A nanobody against an FMN-binding protein from Actinomycetota

A threonine on one of the target's helices lay at the centre of this site, touched by all three binding loops of the starting nanobody. The target was a pyridoxamine 5'-phosphate oxidase-related FMN-binding protein from Actinomycetota, possibly a single domain of it. All structures and binding effects described here were inferred by computation, not observed.

Target sequence: MTIDADLKTMAQAKNFAALTTLMPDGQPQTQLMWVHADDDHVIINTETGRQKFANITVDPRVTVTVFDATNPYRYVEARGRVAETVTGDEARAGIDELAQKFTGADYANPIGTERVILRIAVDKVHKNGV

Starting nanobody (VHH): QVQLVESGGGLVQAGDSLRLSCAASGRTSSIHAMAWFRQAPGKEREFVAAIMWSANIRYYADSVRGRFTISKDNAKNTVNLRMNSLKSEDTAIYYCAAAVTRRPIKDVGPSLYDYWGQGTQVTVSS

A model of the two together, with the target as the first chain:
């Protein structure tokens, strides 16, 4: 299902996202992340060793809020769920793609566990100033 | 009250592919995750791969990552393991397992799984 056009535009631009996942006891946990999107999904790249990955393997519901880098009052909140995870060469190439978008170079940080793409299906969108 | 039946095992040569299937029956709506484990002669049962029942969220043991793919069909109540580039060290009895307790699928201990199939033999000759 095609995601909201404003969400896609915001996520494809050089904007950060706040990703919220649910810990096993229900506590929301939020980190600022690089983000991307295609026609159908919001895209997050992380590692299988991180708490946010463990969280979505218990309860796949997430919120991703993408905010404009120059005006934080312009944002799109996407409530949805991780529909699919992808590992391997695609995930490794995906973190280089995000690094190129945000820093202009391939990803340089150490990778401690396997990279994983989270493909997030969007159920609801809330917009402010967009 | 979940029953699991594996199929698809057999004898293959190194480098070959094989597909295992696991049919679930009973109270399948209670399943949180399905997994494959394997046990080689004289060794402990070890984790291979897991998938959530509600989404295509997967986790793999390091030894099989990139070679094996876990998938599911909720309409048929099945989980499958496609095994590519098989090696002699993949020889084992493969067990299907189901967890009804909501725990992270990256937690790979066999004690975290509530229901087990009888196993299917995979033998990889060199």
């Amino acid at each position: 299902m095609t995601i909201d056009a404003d969400l896609k535009t915001m996520a494809q631009a050089k904007n950060f996202a706040a990703l919220t996942t649910l810990m096993p006891d229900g506590q929301p946990q939020t980190q600022l992340m690089w983000v991307h999107a295609d026609d159908d999904h919001v895209i997050i790249n992380t590692e299988t060793g991180r708490q946010k990955f463990a969280n979505i393997t218990v309860d796949p519901r997430v919120t991703v809020t993408v905010f404009d880098a120059t005006n934080p009052y312009r944002y799109v909140e996407a409530r949805g769920r991780v529909a699919e995870t992808v590992t391997g060469d695609e995930a490794r190439a995906g973190i280089d793609e995000l690094a190129q978008k945000f820093t202009g170079a391939d990803y340089a940080n150490p990778i401690g566990t396997e990279r994983v793409i989270l493909r997030i299906a969007v159920d609801k969108v809330h917009k402010n100033g967009v | 009250q979940v029953q699991l039946v594996e199929s698809g095992g057999g004898l293959v040569q190194a480098g070959d592919s094989l597909r295992l299937s696991c049919a679930a029956s009973g109270r399948t709506s209670s399943i949180h995750a399905m997994a494959w484990f394997r046990q080689a002669p004289g060794k402990e049962r070890e984790f291979v791969a897991a998938i959530m029942w509600s989404a295509n969220i997967r986790y793999y043991a390091d030894s099989v990552r990139g070679r094996f793919t876990i998938s599911k069909d909720n309409a048929k109540n099945t989980v499958n393991l496609r095994m590519n580039s098989l090696k002699s060290e993949d020889t084992a009895i493969y067990y299907c397992a189901a967890a009804v307790t909501r725990r992270p699928i990256k937690d790979v201990g066999p004690s975290l799984y509530d229901y087990w199939g009888q196993g299917t033999q995979v033998t990889v000759s060199s």

Residues are numbered sequentially along each chain, not by an antibody scheme. The central threonine, Thr57, shared the target's helical surface with Phe53, Ala54, Ile56 and Val58. The site also included a strand from Val82 to Thr85 and loop residues such as Thr48 and Glu114. Each candidate carried one swap in the binder and was compared with the working design, the best obtained up to that point.

1. Lys106Trp changed a CDR3 lysine that hydrogen-bonded to the backbone of the target's Thr48 and rested against Ala54. From what the model said, the swap likely diminished binding, and it was dropped. The candidate could not be placed reliably on the target. A rigid indole may have fitted poorly where a slender, flexible chain had reached the backbone.

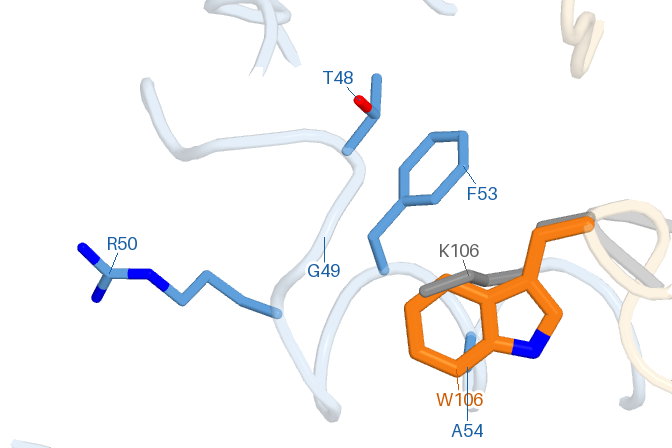
Lys106Trp near the target's Thr48, Phe53 and Ala54, with the old side chain in gray, the new one in orange and target residues in blue. Only one of the repeated predictions is pictured each time, with dashes for its possible hydrogen bonds; only those that persist from model to model count as bonds in the text.

2. His32Val replaced a CDR1 histidine that hydrogen-bonded to the backbone of the target's Thr57 and lay against Val58. In summary, the prediction was a large setback, and histidine stayed. No dependable binding geometry emerged. Valine is shorter and has no polar side-chain atom, so it probably could not supply either contact.

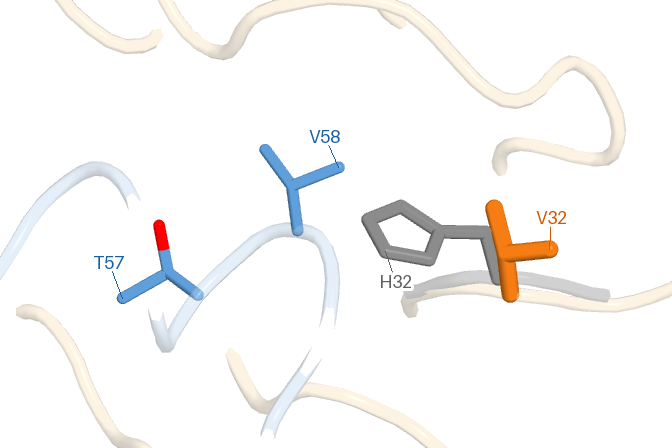
His32Val, laid onto the earlier design's pose, with the target's Thr57 and Val58.

3. Arg102Phe altered a CDR3 arginine that hydrogen-bonded to the backbone of the target's Val58. Introduced into the working design, it produced a large predicted loss in binding and was discarded. The candidate's position on the target was uncertain. A phenyl ring lacks arginine's charge and hydrogen-bond donors, and may have been unsuited to this polar spot.

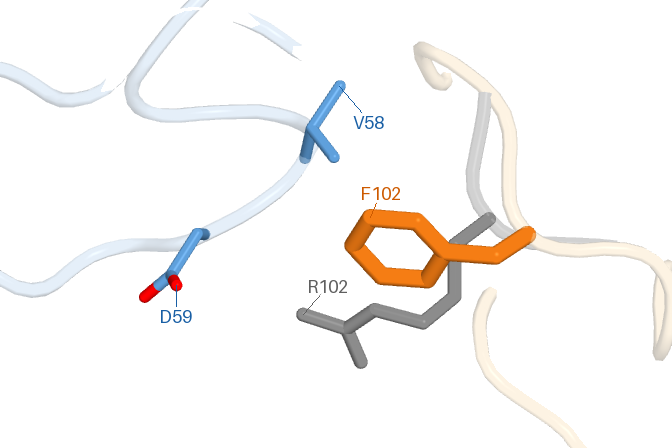
Arg102Phe, superimposed on the earlier design's pose, with the target's Val58 and Asp59.

4. Met34Val shortened a CDR1 residue that had no consistent contact with the target. In terms of predicted binding, it was an improvement, and this candidate became the working design. The valine also stayed clear of the target, so contacts did not explain the gain. This position usually faces into a nanobody's core, where it might influence how the loop sits.

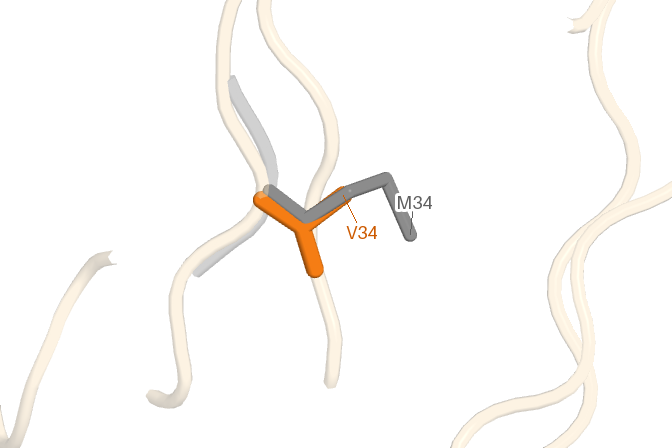
Met34Val, with no target residue near enough to be drawn.

5. Pro104Thr exchanged a CDR3 proline that nestled against the target's Ala54 and Val58. According to the model, it likely had little effect on binding, and proline was retained. The threonine gave up those contacts but hydrogen-bonded to the target's Thr57, while the binder's Lys106 gained contact with Phe53. The new interactions appeared roughly to repay the lost packing.

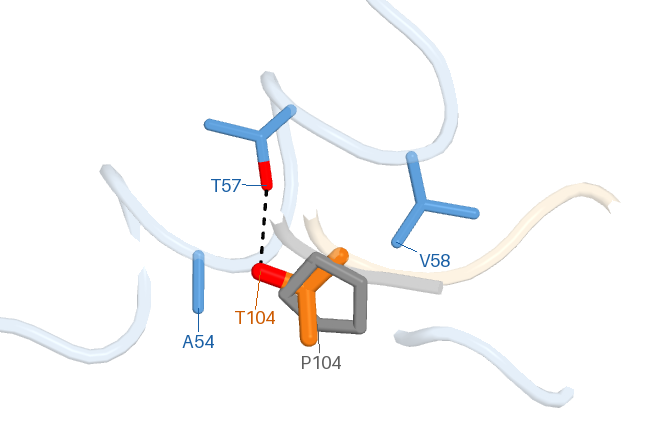
Pro104Thr beside the target's Ala54, Thr57 and Val58.

6. Ile57Leu changed a CDR2 isoleucine that bridged helix and strand, touching the target's Ile56, Thr57, Val82 and Thr85. The computed verdict was a severe setback, and the swap was rejected. The model found no trustworthy arrangement of the complex. Leucine matches isoleucine in size and hydrophobicity but branches one carbon farther out, which suggested that this recess selected for shape.

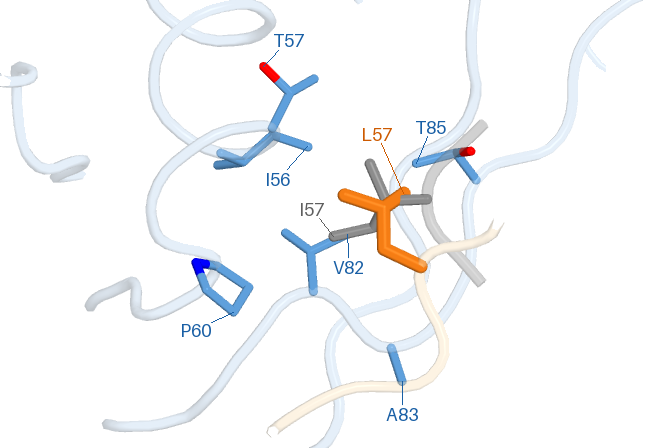
Ile57Leu among the target's Ile56, Thr57, Val82 and Thr85.

7. Tyr59Ile replaced a CDR2 tyrosine that lay against the target's Thr48 and Phe53. Placed in the working design, it brought a steep fall in predicted binding and was set aside. The candidate could not be docked with any certainty. Isoleucine is hydrophobic, but probably lacked the reach and flat face that the ring offered these residues.

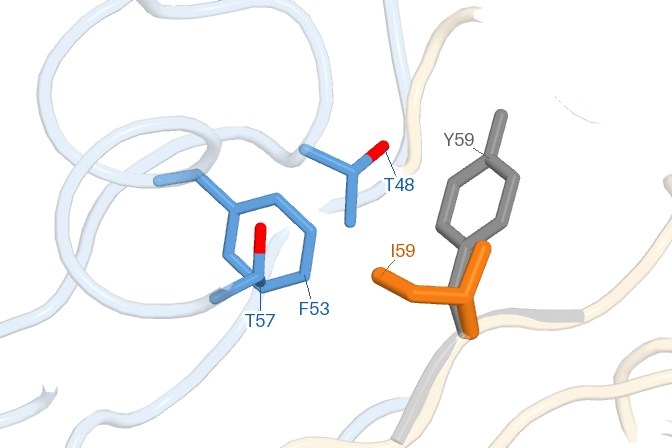
Tyr59Ile, laid onto the earlier design's pose, with the target's Thr48, Phe53 and Thr57.

8. Tyr59Asn put a small amide in place of the same tyrosine, the partner of the target's Thr48 and Phe53. For modelled binding, this was a long step backward, and tyrosine remained. The binding geometry was again unresolved. Polarity without the ring seemed to serve no better than hydrophobicity without it.

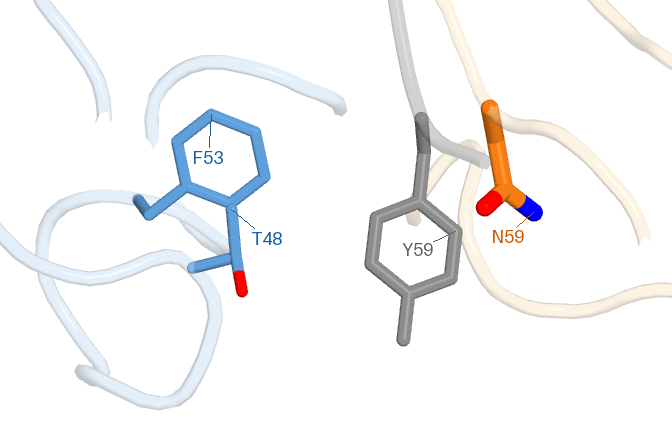
Tyr59Asn next to the target's Thr48 and Phe53.

9. Ala99Met enlarged a CDR3 residue that made no lasting contact with the target. From what the model said, it likely enhanced binding, and it joined Met34Val in the working design. The methionine formed no steady target contact either. It may have supported the loop from within, although the interface offered no direct explanation.

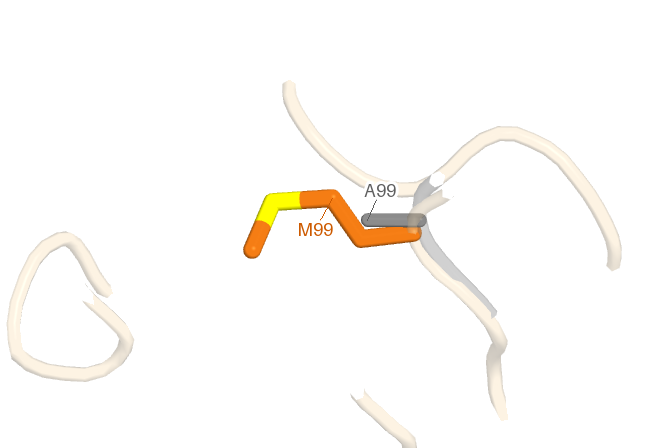
Ala99Met, with no target residue within drawing range.

10. Pro104Asn altered the proline that sat against the target's Ala54 and Val58. The predicted result was a setback, and the swap was not kept. Asparagine still touched Ala54 and hydrogen-bonded to Thr57, but lost Val58. The binder's Lys106 shifted from Ala54 to Phe53, and its Arg102 lost packing against Val58. Threonine had made a similar trade at no evident cost, so the additional losses by neighbouring residues may have tipped the balance.

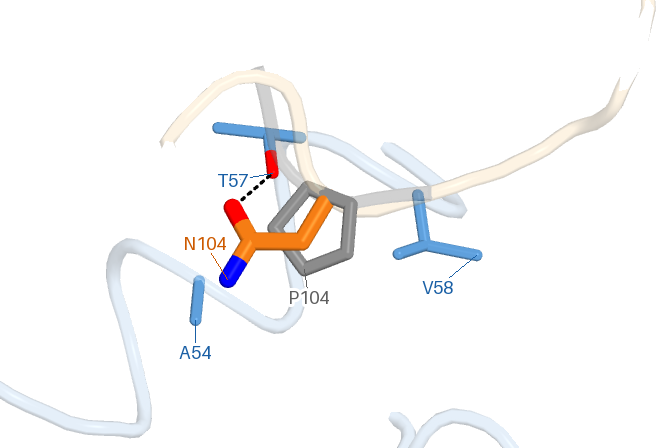
Pro104Asn with the target's Ala54, Thr57 and Val58.

11. Ser29Phe changed a CDR1 serine that did not regularly touch the target. Introduced into the working design, it produced essentially no net change in predicted binding, and serine stayed. The phenylalanine found no partner on the target, so its added hydrophobic surface presumably went unused.

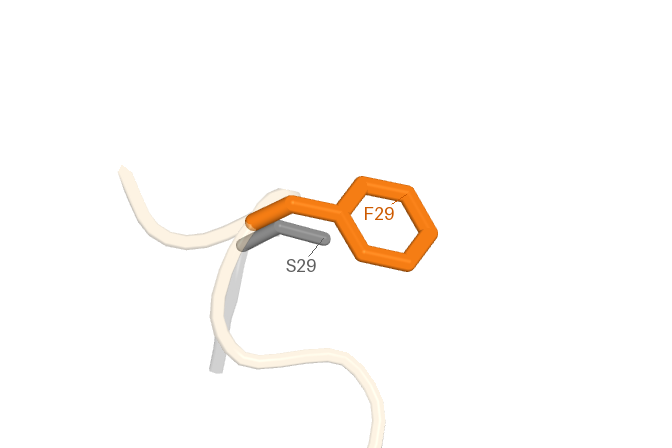
Ser29Phe, with no target residue close enough to show.

12. Ile105His replaced a CDR3 isoleucine whose backbone hydrogen-bonded to the target's Thr57 and which also pressed against that residue. In terms of computed binding, it was a major step backward and was abandoned. No reliable complex was obtained. A flat, polar imidazole may have fitted against the threonine less well than an aliphatic chain, unsettling the backbone bond too.

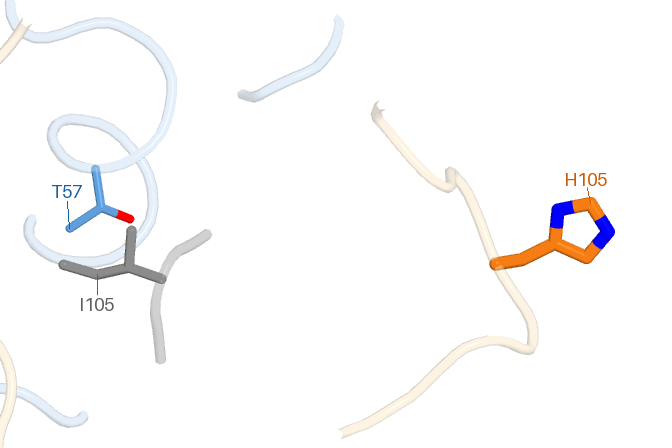
Ile105His, superimposed on the earlier design's pose, with the target's Thr57.

13. Arg58Gln removed the charge of a CDR2 arginine that formed a salt bridge with the target's Glu84. The arginine also hydrogen-bonded to Thr85, through its own backbone and to the threonine's. The model indicated that binding likely fell sharply, and arginine was kept. Glutamine still hydrogen-bonded to Thr85, but the salt bridge was gone. The binder's Ile57 also lost the target's Thr57, and its Tyr59 lost Phe53, suggesting that the arginine helped seat this whole stretch of CDR2.

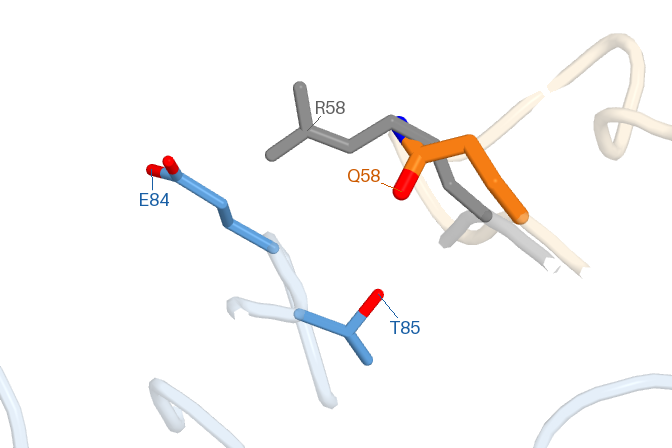
Arg58Gln opposite the target's Glu84 and Thr85.

14. Ile105Leu exchanged the isoleucine that touched the target's Thr57 and bonded to it through the backbone. The computed verdict was an improvement, and the swap entered the working design alongside Met34Val and Ala99Met. Leucine preserved both interactions and added no new partner. Taken with the histidine result, this suggested a preference for an aliphatic side chain, with leucine perhaps fitting more comfortably. The same exchange had been predicted to cost heavily at binder position 57, so its effect depended on the surroundings.

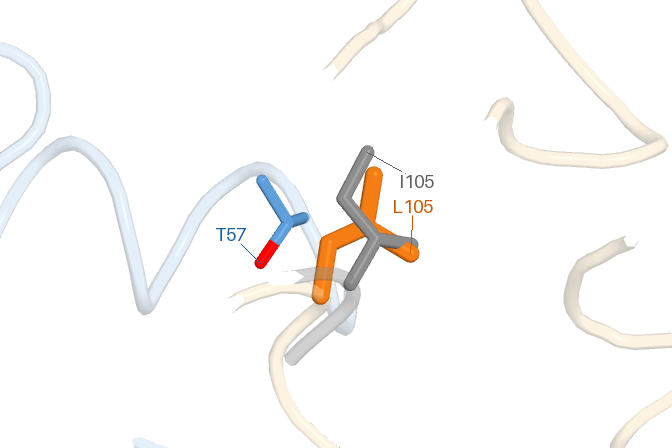
Ile105Leu against the target's Thr57.

15. Tyr59Arg put a long, charged side chain where tyrosine met the target's Thr48 and Phe53. In the working design, it produced a heavy loss in predicted binding and was rejected. The arginine held no steady contact with the target, and the binder's Pro104 lost touch with Ala54. Aliphatic, amide and basic replacements had all fared badly, pointing to the aromatic ring as the likely requirement.

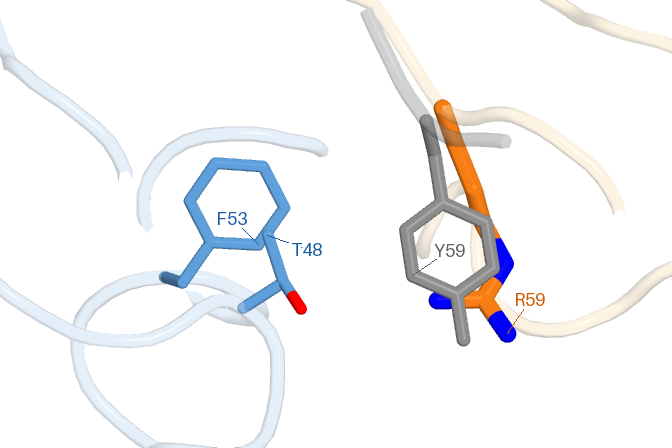
Tyr59Arg near the target's Thr48 and Phe53.

16. His32Thr replaced the histidine that engaged the target's Thr57 backbone and Val58. For expected binding, it was a large step backward, and histidine remained. The threonine maintained neither contact. It can donate a hydrogen bond but is as short as valine, so reach probably mattered as well as polarity.

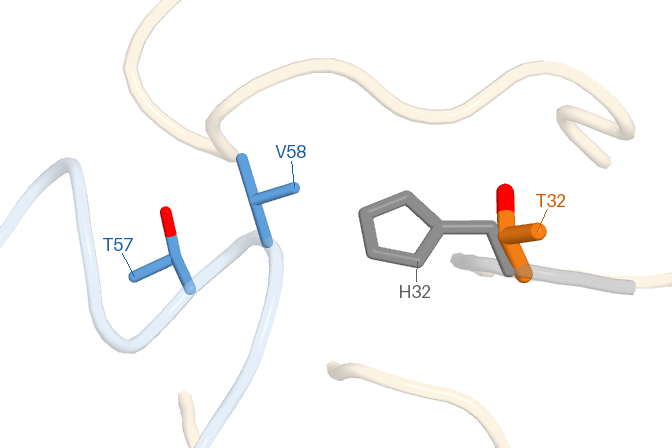
His32Thr with the target's Thr57 and Val58.

17. Ile57Tyr introduced an aromatic ring where isoleucine sat among the target's Ile56, Thr57, Val82 and Thr85. From what the model said, it likely diminished binding greatly, and it was dropped. The candidate had no well-defined placement. A recess that apparently excluded even leucine's shape was unlikely to accommodate a bulky phenol.

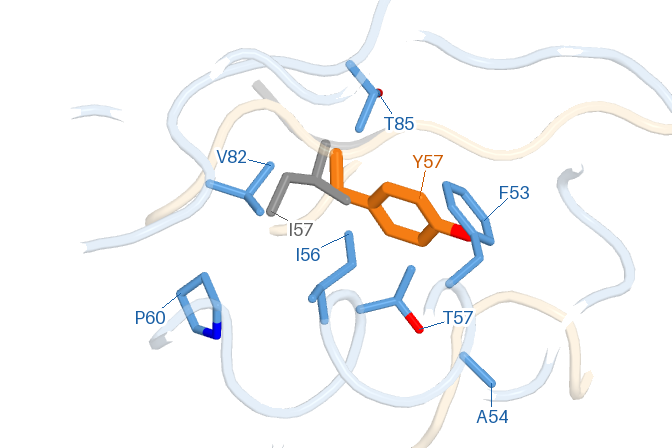
Ile57Tyr, laid onto the earlier design's pose, with target residues including Ile56, Thr57, Val82 and Thr85.

18. Ala55Ser added a hydroxyl to a CDR2 alanine that only grazed the target's Val82 and Ala83. The prediction amounted to a large setback, and alanine was retained. Serine brushed the same residues just as lightly, so the contacts did not account for the drop. A hydroxyl left unpaired beside nonpolar side chains was one possible cause.

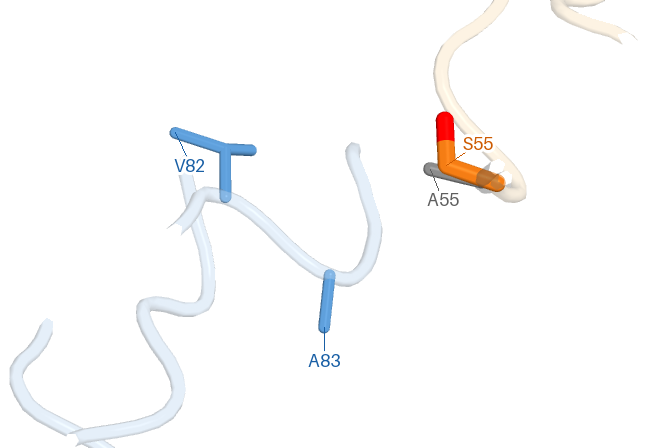
Ala55Ser beside the target's Val82 and Ala83.

The best design overall was candidate 14, which combined Met34Val, Ala99Met and Ile105Leu. It was predicted to bind far better than the starting nanobody, and its interface was modelled with confidence.

Final nanobody: QVQLVESGGGLVQAGDSLRLSCAASGRTSSIHAVAWFRQAPGKEREFVAAIMWSANIRYYADSVRGRFTISKDNAKNTVNLRMNSLKSEDTAIYYCAAMVTRRPLKDVGPSLYDYWGQGTQVTVSS

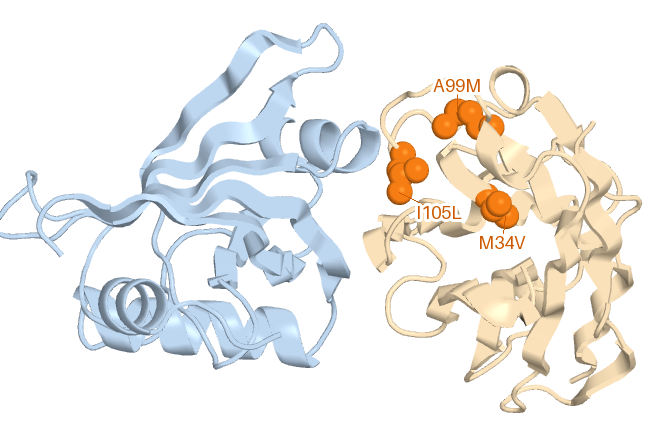
The final complex, with the target in pale blue, the binder in pale orange and the side chains that differ from the start as orange spheres.

The predictions favored a binder that surrounded the target's Thr57 while gripping the adjacent strand. On the helix, they favored histidine at binder position 32, long and polar enough to reach the backbone, and aliphatic leucine at 105. Position 104 suited proline or threonine better than asparagine. CDR2 needed isoleucine's particular shape at 57, arginine at 58 opposite the target's Glu84, and an aromatic tyrosine at 59 against Thr48 and Phe53. The binder's Met52 on Thr57, the backbone bonds from its Asn56 to Ala83 and Thr85, and the salt bridge from its Arg65 to Glu114 persisted but were never tested.

The predictions argued against shortening the binder's His32, reshaping Ile57, neutralizing Arg58, removing the ring of Tyr59, adding a hydroxyl at 55 or placing histidine at 105. They also disfavored the aromatic replacements of Arg102 and Lys106, although the original hydrogen bonds of both were absent from the final model. What they rewarded was keeping the central contacts intact while refining hydrophobic side chains, at position 105 on the interface and at positions 34 and 99 away from it.